Case study: a nanobody against a bacterial DUF86 domain-containing protein

The target is a DUF86 domain-containing protein from bacteria, and the binder is a nanobody.

Target sequence: MTRAVPLLLGELLEATDLIAQYTAELNFDDFAANIEKQDAVVRRLAVIGEAVKGLPEPFRAQYPEVPWRSIAGARDILVHEYFRVDLELAWEMVQTELPELARQVRRIMTAEGLASGGAL

Starting nanobody, with residues numbered sequentially along the chain: EVQLVESGGGLVQPGGSLRLSCVGSGRFHRYPYAGWYRQAPGQEPEFLARITWLGFTDYADSVKGRFTISRDLAKSTVYLQMDYLKPEDTAVYYCNAEREVHGIDAWGQGTQVTVSS

Modelled complex:
Amino acid sequence: MTRAVPLLLGELLEATDLIAQYTAELNFDDFAANIEKQDAVVRRLAVIGEAVKGLPEPFRAQYPEVPWRSIAGARDILVHEYFRVDLELAWEMVQTELPELARQVRRIMTAEGLASGGAL
Amino acid sequence: EVQLVESGGGLVQPGGSLRLSCVGSGRFHRYPYAGWYRQAPGQEPEFLARITWLGFTDYADSVKGRFTISRDLAKSTVYLQMDYLKPEDTAVYYCNAEREVHGIDAWGQGTQVTVSS
Repeated sequence: MTRAVPLLLGELLEATDLIAQYTAELNFDDFAANIEKQDAVVRRLAVIGEAVKGLPEPFRAQYPEVPWRSIAGARDILVHEYFRVDLELAWEMVQTELPELARQVRRIMTAEGLASGGAL
Repeated sequence: EVQLVESGGGLVQPGGSLRLSCVGSGRFHRYPYAGWYRQAPGQEPEFLARITWLGFTDYADSVKGRFTISRDLAKSTVYLQMDYLKPEDTAVYYCNAEREVHGIDAWGQGTQVTVSS
């Protein structure tokens, strides 16, 4: 295990956690009315994408259940016209898919002996 | 408002492969869920596979390991790769789009797959 992988997985978790914090206590209407929160989510998605791109291809191949390629490109698809036009899709991603990504990353960290808060 | 068109069906021998495509008009690429079902004559529709917007997948046990769903958001297309086909896979295959967890919002017209010697 190289040091880059633990740091990149940690960045993935941090970014998903920040998105959860940014959208805490909001409903869809609150999110749709708050461009600052929308922009913050998009920024964290870019961090997620860069972290995924930094993971070695052999590492990603070990965990094919995670859609690494789609995740790496998610910000680019959402930021053009799609994010601003289809806020329901963005909201669904924030509310369900990103927590699933976080769950999978935690599972992977545990499998690699990198569990959050320690090597055990 | 979303129109879905399946293609790629046809005749194939047992053990063969086919790749189905489903092209969606409008905002299909923005649907959080897309999936595949099939229906043989006289049977109820059968769920096969679902893919989320980010690409997480779910499969029916009957096809797990043989079928693979994938999605190309840029092309507004969902695919079903079918390997090791059996005669019991003979059916009309439909793609769908789901906006919310509990509901299918649109269906395609279907494409026939026939597995026979």

Every structure and outcome here is computed: each effect comes from a model's scoring of the predicted interface, and none has been tested by experiment.

The first round combined Y33F in CDR1 with L54F and F56R in CDR2, and the variant was predicted to bind worse than the starting design, which stayed as the baseline. In that baseline, Leu54 lay against the target's Met93 and Glu97, with a backbone hydrogen bond to Glu97. Phe56 covered Pro67, Glu100, Leu101 and Gln104, while Tyr33 made only slight contact with Thr96. The model gave no dependable placement for the new side chains. Putting a charged chain where an aromatic ring had met Pro67 and Leu101 may have hurt, but the three substitutions cannot be separated.

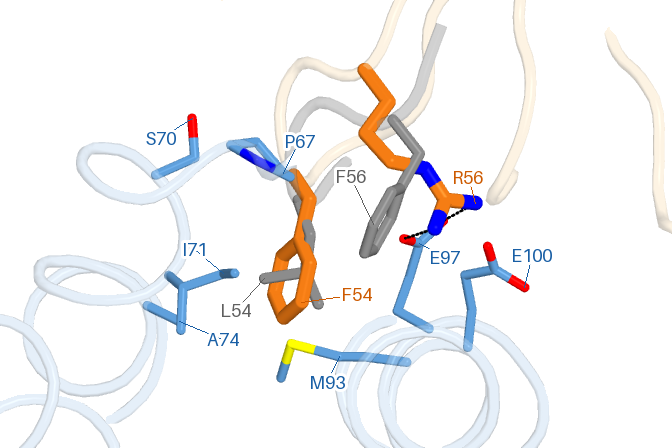
L54F and F56R near the target's Met93, Glu97, Pro67 and Glu100, with the old side chains in gray, the new ones in orange and the target's residues in blue. Dashes in these pictures mark polar contacts in a single prediction; the text follows the consensus of the predictions, so the two can differ.

Round two joined Y31L in CDR1 to L54I and F56H in CDR2. This too was a poorer predicted binder, and the baseline was kept. Tyr31 had only grazed the target's Leu89, so the larger contacts at stake were again those of Leu54 with Met93 and Glu97, and of Phe56 with Pro67, Glu100, Leu101 and Gln104. The variant's own contacts could not be placed reliably. Histidine is smaller and more polar than phenylalanine, which may suit the surface around Leu101 less well, though any of the three could be responsible.

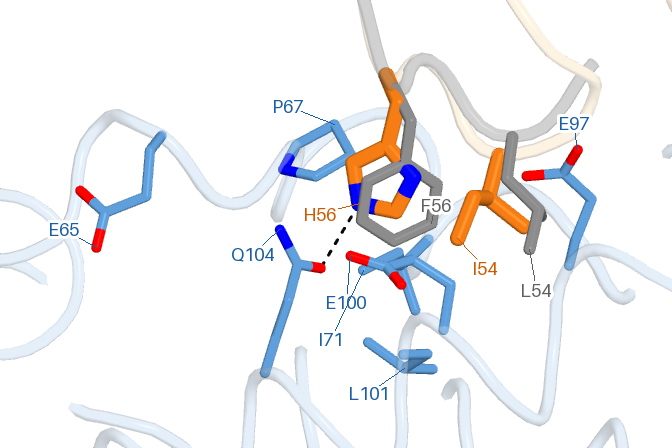
L54I and F56H, with Glu97, Pro67, Glu100 and Leu101 among the target residues drawn.

In round three F56E was made alone, and it was predicted to bind far worse, so the baseline was unchanged. The ring of Phe56 in CDR2 had rested on the target's Pro67, Glu100, Leu101 and Gln104. No trustworthy position emerged for the glutamate, but a negative charge beside the target's own Glu100 would probably be repelled, and it could not replace the ring's nonpolar contact.

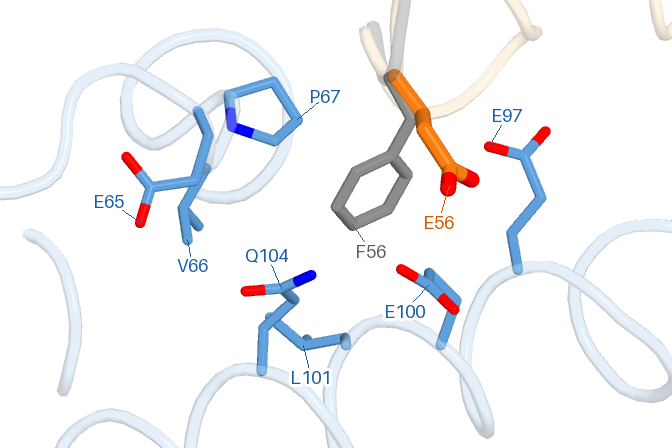
F56E laid onto the earlier design's pose, beside the target's Pro67, Glu100, Leu101 and Gln104.

The fourth round paired Y31Q in CDR1 with G55F in CDR2, and the result was a poorer predicted binder than the baseline, which was retained. Neither original residue did much at the interface: Tyr31 skimmed the target's Leu89, and Gly55 made marginal contact with Pro67 and Glu97. The new contacts were not confidently modelled. A bulky phenylalanine in place of glycine may have crowded the loop, but the pair was not tested separately here.

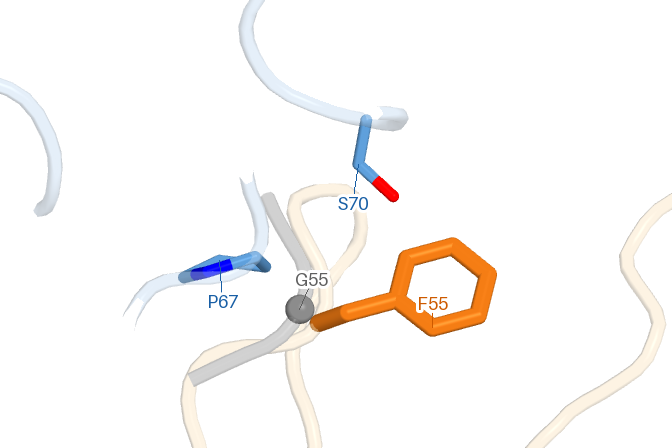
G55F near the target's Pro67 and Ser70.

W53F and D58K, both in CDR2, came together in round five. The variant was predicted to bind better, and it became the new baseline. Phe53 kept everything Trp53 had: packing on the target's Ile77, Leu89 and Met93, and a backbone hydrogen bond to Glu97. Residue 58 had no lasting target contact before or after, and the binder's Arg30 lost its packing on Leu89. These contacts do not explain the gain, nor do they show which substitution produced it.

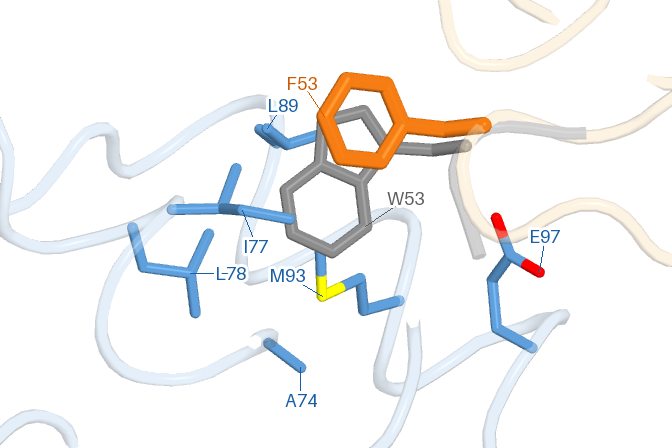
W53F among the target's Ile77, Leu89, Met93 and Glu97.

Round six tested F56I by itself against this new baseline, and the variant was predicted to bind far worse; it was not carried forward. Phe56 was now packing on the target's Pro67, Glu100 and Leu101. Isoleucine is also nonpolar, yet the model found no dependable pose for it. The likely inference is that greasiness alone is not enough here, and that the broad, flat aromatic ring matters.

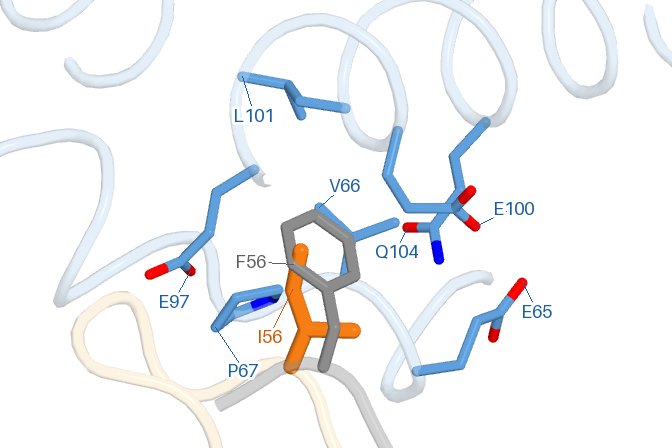
F56I beside the target's Pro67, Glu100 and Leu101.

In round seven P32I, a single substitution in CDR1, was predicted to bind better and became the baseline. Pro32 had touched only the target's Glu92, whereas Ile32 packed on Leu89, Glu92, Met93 and Glu97. Around it, Phe53 gained Ala74 but gave up Ile77 and Met93, Leu73 in the framework reached Ile77, and Leu54 lost a backbone hydrogen bond to Ser70. The longer nonpolar side chain probably helped by filling space against Leu89 and Met93.

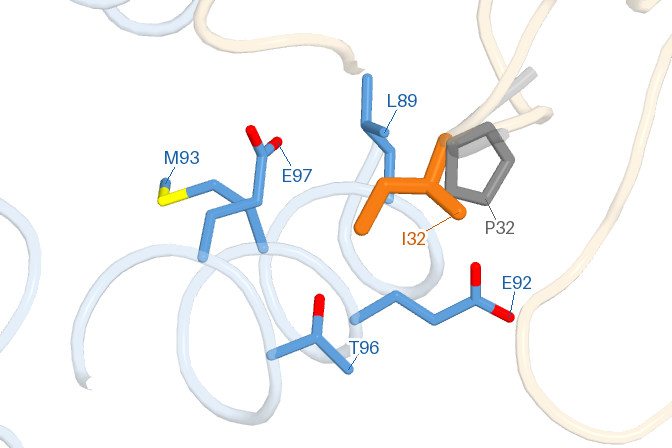
P32I near the target's Leu89, Glu92, Met93 and Glu97.

Round eight returned to CDR1 with Y31Q, this time alone. It was a poorer predicted binder, and the baseline held. Tyr31 had made only faint contact with the target's Leu89, and Gln31 made no lasting contact at all; the framework's Leu73 also lost its packing on Ile77. So small a change in contacts does not fully account for the drop, although losing an aromatic ring near Leu89 may have contributed.

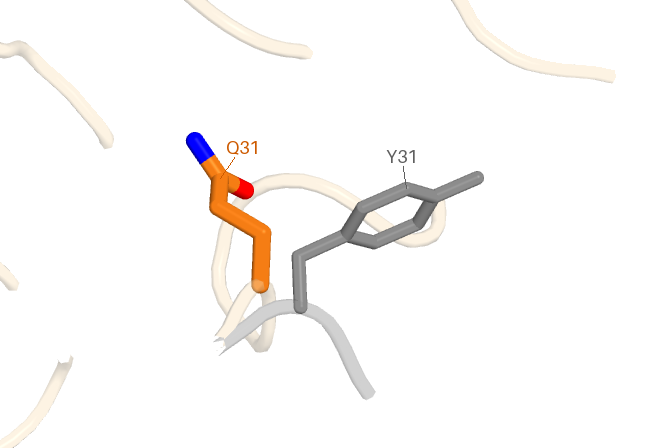
Y31Q in CDR1, with no target residue close enough to be drawn.

Three substitutions, I32L in CDR1 with F53I and L54I in CDR2, made up round nine. Together they were predicted to bind far worse, leaving the baseline in place. Ile32 had packed on the target's Leu89, Glu92, Met93 and Glu97, Phe53 on Ala74, Leu78 and Leu89, and Leu54 on Ile71, Met93 and Glu97; residues 53 and 54 each also had a backbone hydrogen bond to Glu97. The variant's pose was too uncertain to compare. All three replacements were nonpolar, so polarity is not the issue; losing the ring at 53 is one possible cause.

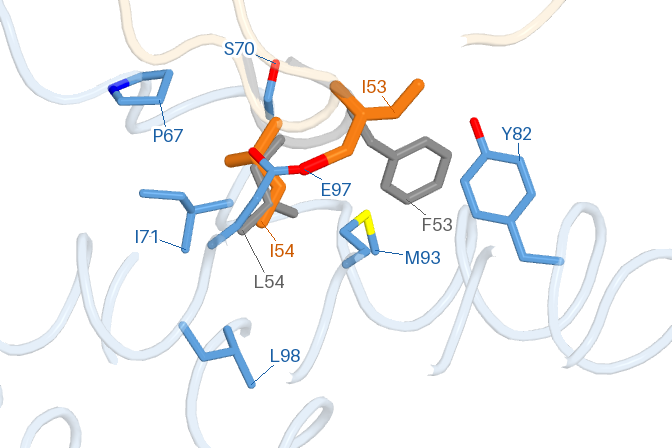
L54I and F53I, with Ile71, Tyr82, Met93 and Glu97 among the target residues drawn.

Round ten set Y33F in CDR1 alongside F56M in CDR2, and the pair was predicted to bind far worse than the baseline, which stayed. Yet Met56 still packed on the target's Pro67, Glu100 and Leu101, just as Phe56 had. Residue 33 went from a slight touch on Thr96 to no steady contact. Phe53 shifted from Ala74 to Ile77 and Met93, Leu73 lost Ile77, and the backbone of Val101 gained a hydrogen bond to Glu92. The contacts listed do not explain so large a fall.

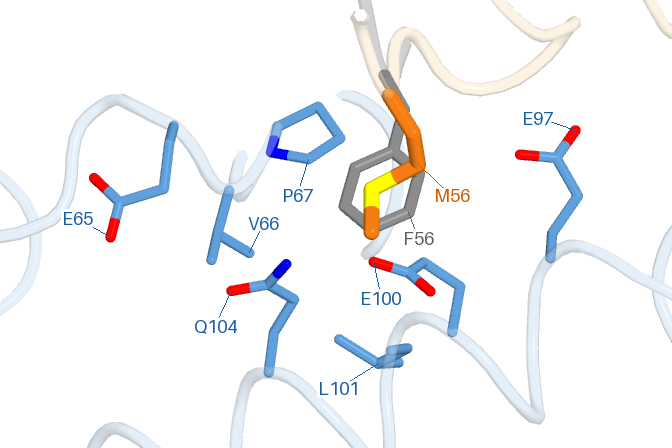
F56M beside the target's Pro67, Glu100 and Leu101.

Y31F in CDR1 was combined in round eleven with L54Y and F56V in CDR2. The outcome was a far poorer predicted binder, and the baseline did not move. Leu54 had packed on the target's Ile71, Met93 and Glu97 with a backbone hydrogen bond to Glu97, Phe56 had covered Pro67, Glu100 and Leu101, and Tyr31 had barely reached Leu89. None of the replacements was placed with confidence. Valine is much smaller than phenylalanine and may have left the patch around Leu101 partly bare, but the blame cannot be assigned.

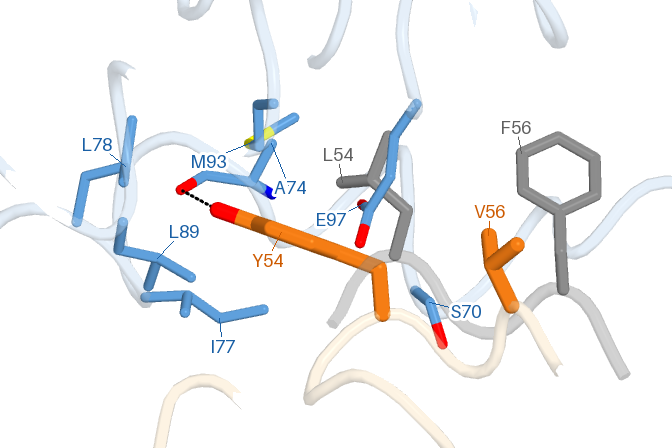
L54Y and F56V, with Ser70, Ala74, Met93 and Glu97 among the target residues drawn.

Round twelve brought T52S and L54F in CDR2 together with E100L in CDR3, and the combination was predicted to bind better, becoming the baseline. Ser52 kept the hydrogen bond to the target's Glu97 but not the packing there. Phe54 held on to Ile71, Met93, Glu97 and its backbone hydrogen bond to Glu97, and added Ala74 and Leu98. Leu100 extended a contact with Thr96 to Glu92 and Gln95, with a new backbone hydrogen bond to Glu92. His29 also reached Tyr82, and Phe53 regained Met93. The larger nonpolar surface at 54 and 100 probably helped, though the share of each is unknown.

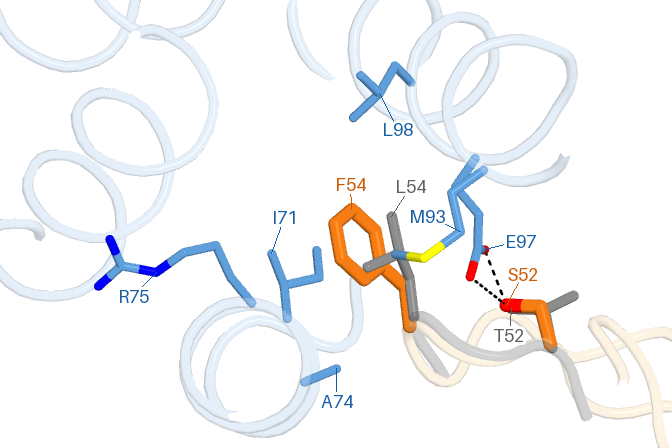
L54F and T52S near the target's Ile71, Ala74, Met93, Glu97 and Leu98.

In round thirteen I32Q, F54L and R99K, spread over the three CDRs, were predicted to bind far worse as a set, so the baseline remained. Gln32 formed hydrogen bonds with the target's Thr96 and Glu97 but no longer packed on Leu89 or Met93. Leu54 lost Ile71, Ala74 and Leu98 while gaining Ser70, and Lys99 preserved the salt bridge with Glu88. His29 also let go of Tyr82. The new hydrogen bonds apparently did not make up for the nonpolar packing lost.

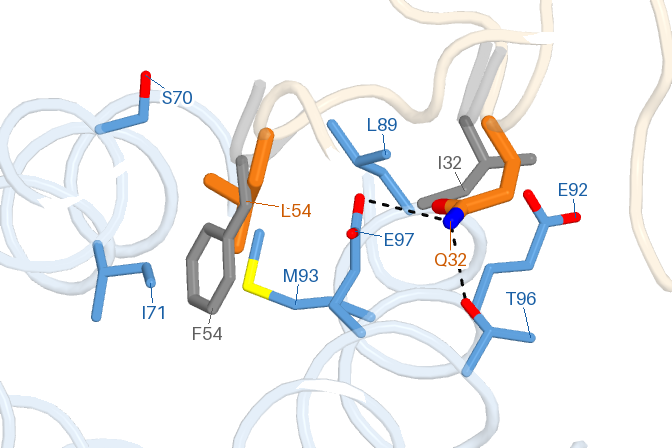
F54L and I32Q near the target's Ile71, Leu89, Met93, Thr96 and Glu97.

Round fourteen changed residue 32 alone, with I32N, and the variant was predicted to bind worse than the baseline, which was kept. Where Ile32 had packed on the target's Leu89, Glu92, Met93 and Glu97, Asn32 made only faint contact with Glu92, Met93, Thr96 and Glu97. Arg99 picked up packing on Glu92 as Leu100 lost it. A short, polar side chain is probably a poor partner for Leu89 and Met93.

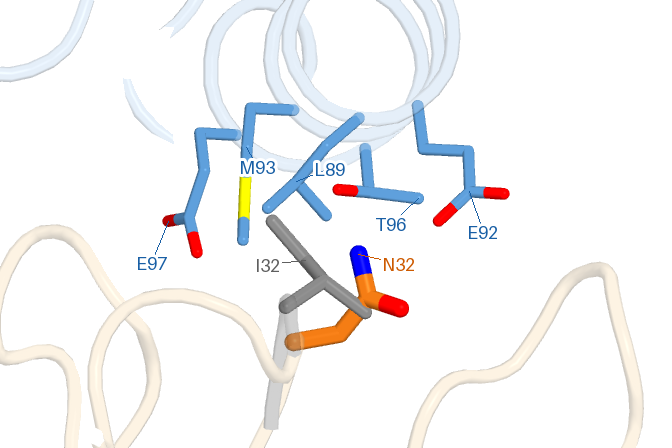
I32N near the target's Leu89, Glu92, Met93, Thr96 and Glu97.

F53R in CDR2 and R99Y in CDR3 were introduced together in round fifteen, giving a poorer predicted binder; the baseline stood. Arg53 formed a hydrogen bond with the target's Tyr82 and kept Met93 and the backbone hydrogen bond to Glu97, but lost Ala74 and Leu89. Tyr99 had no steady contact, so the salt bridge between Arg99 and Glu88 disappeared. Losing that charge pairing is a plausible cause, but the change at 53 may matter as much.

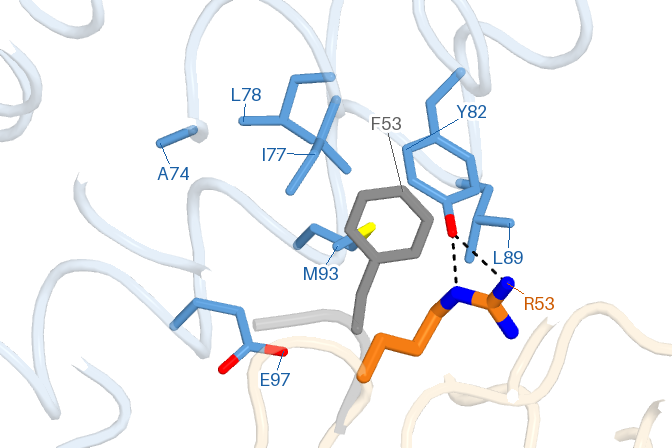
F53R near the target's Ala74, Tyr82, Leu89, Met93 and Glu97.

Round sixteen put Y31H in CDR1 with F53Y and F56L in CDR2, and this variant was predicted to bind far worse, so it was set aside. Phe53 had packed on the target's Ala74, Tyr82, Leu89 and Met93, Phe56 on Pro67, Glu100 and Leu101, and Tyr31 had scarcely met Leu89. The model offered no reliable new pose. Leucine lacks the aromatic ring of Phe56, which may account for part of the loss.

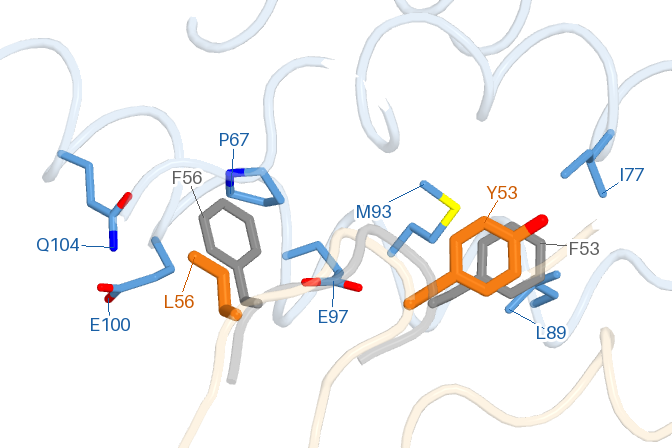
F53Y and F56L, with Leu89, Met93, Pro67 and Glu100 among the target residues drawn.

Round seventeen combined R30Y in CDR1 with S52G and F56E in CDR2. The variant was a far poorer predicted binder, and the baseline was unchanged. Arg30 had held a salt bridge with the target's Asp86, Ser52 a hydrogen bond with Glu97, and Phe56 its packing on Pro67, Glu100 and Leu101. No replacement was confidently placed. Tyrosine and glycine have no side chain able to repeat the first two interactions, and Glu56 again puts negative charge near Glu100, so the separate costs cannot be told apart.

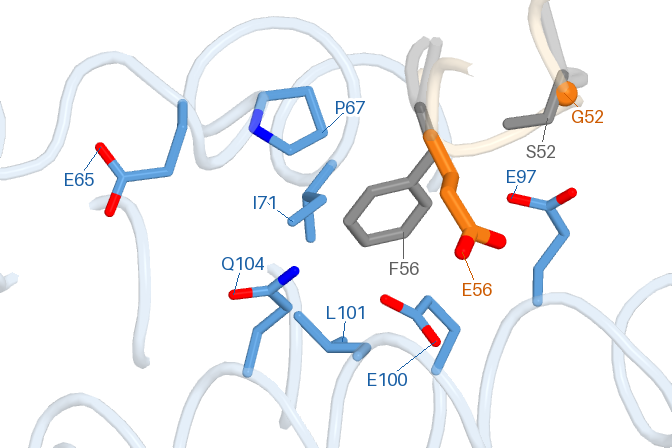
F56E and S52G, with Glu97, Pro67, Glu100 and Leu101 among the target residues drawn.

That was the last round, so the variant from round twelve is the overall best. It carries P32I, T52S, W53F, L54F, D58K and E100L, and it is predicted to bind far better than the starting design, with moderate confidence in its modelled interface.

Final nanobody: EVQLVESGGGLVQPGGSLRLSCVGSGRFHRYIYAGWYRQAPGQEPEFLARISFFGFTKYADSVKGRFTISRDLAKSTVYLQMDYLKPEDTAVYYCNAERLVHGIDAWGQGTQVTVSS

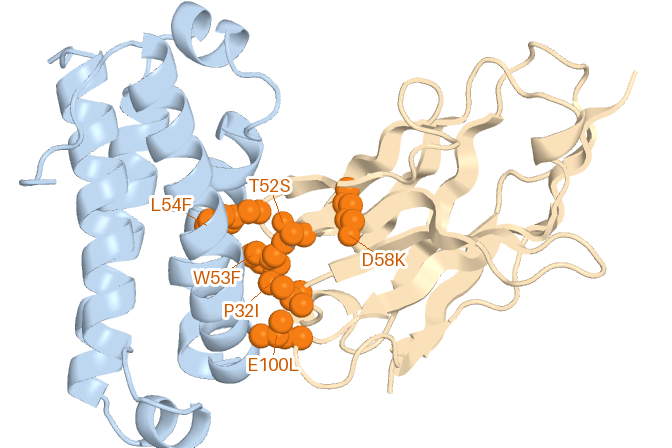
The whole final complex, with the target in pale blue, the binder in pale orange and the side chains that differ from the start as orange spheres.

What the predictions favor is a nonpolar core on the target's helices, framed by polar and charged contacts. The clearest demand is at binder position 56, where phenylalanine meets the target's Pro67, Glu100 and Leu101. Glutamate and isoleucine each fared far worse there alone, and every other replacement belonged to a losing combination, so an aromatic ring looks safest. Position 32 favors isoleucine against Leu89 and Met93: it beat proline and asparagine in single changes, while leucine and glutamine failed only in company.

Phenylalanine at 53 and 54 suits the surface formed by Ala74, Leu89, Met93 and their neighbors, but with less certainty, because both arrived alongside other substitutions and L54F had also appeared in a losing set. Leucine at 100 carries the same caveat. Position 31 is best left as tyrosine, since glutamine alone did worse, for reasons the contacts only partly show.

The target's acidic residues reward suitable partners: Arg30 with Asp86, Arg99 with Glu88, and a small hydroxyl side chain at 52 with Glu97. Their individual worth was never isolated. The things to avoid are negative charge at 56, a short polar side chain at 32, and the assumption that a new hydrogen bond will repay lost nonpolar packing.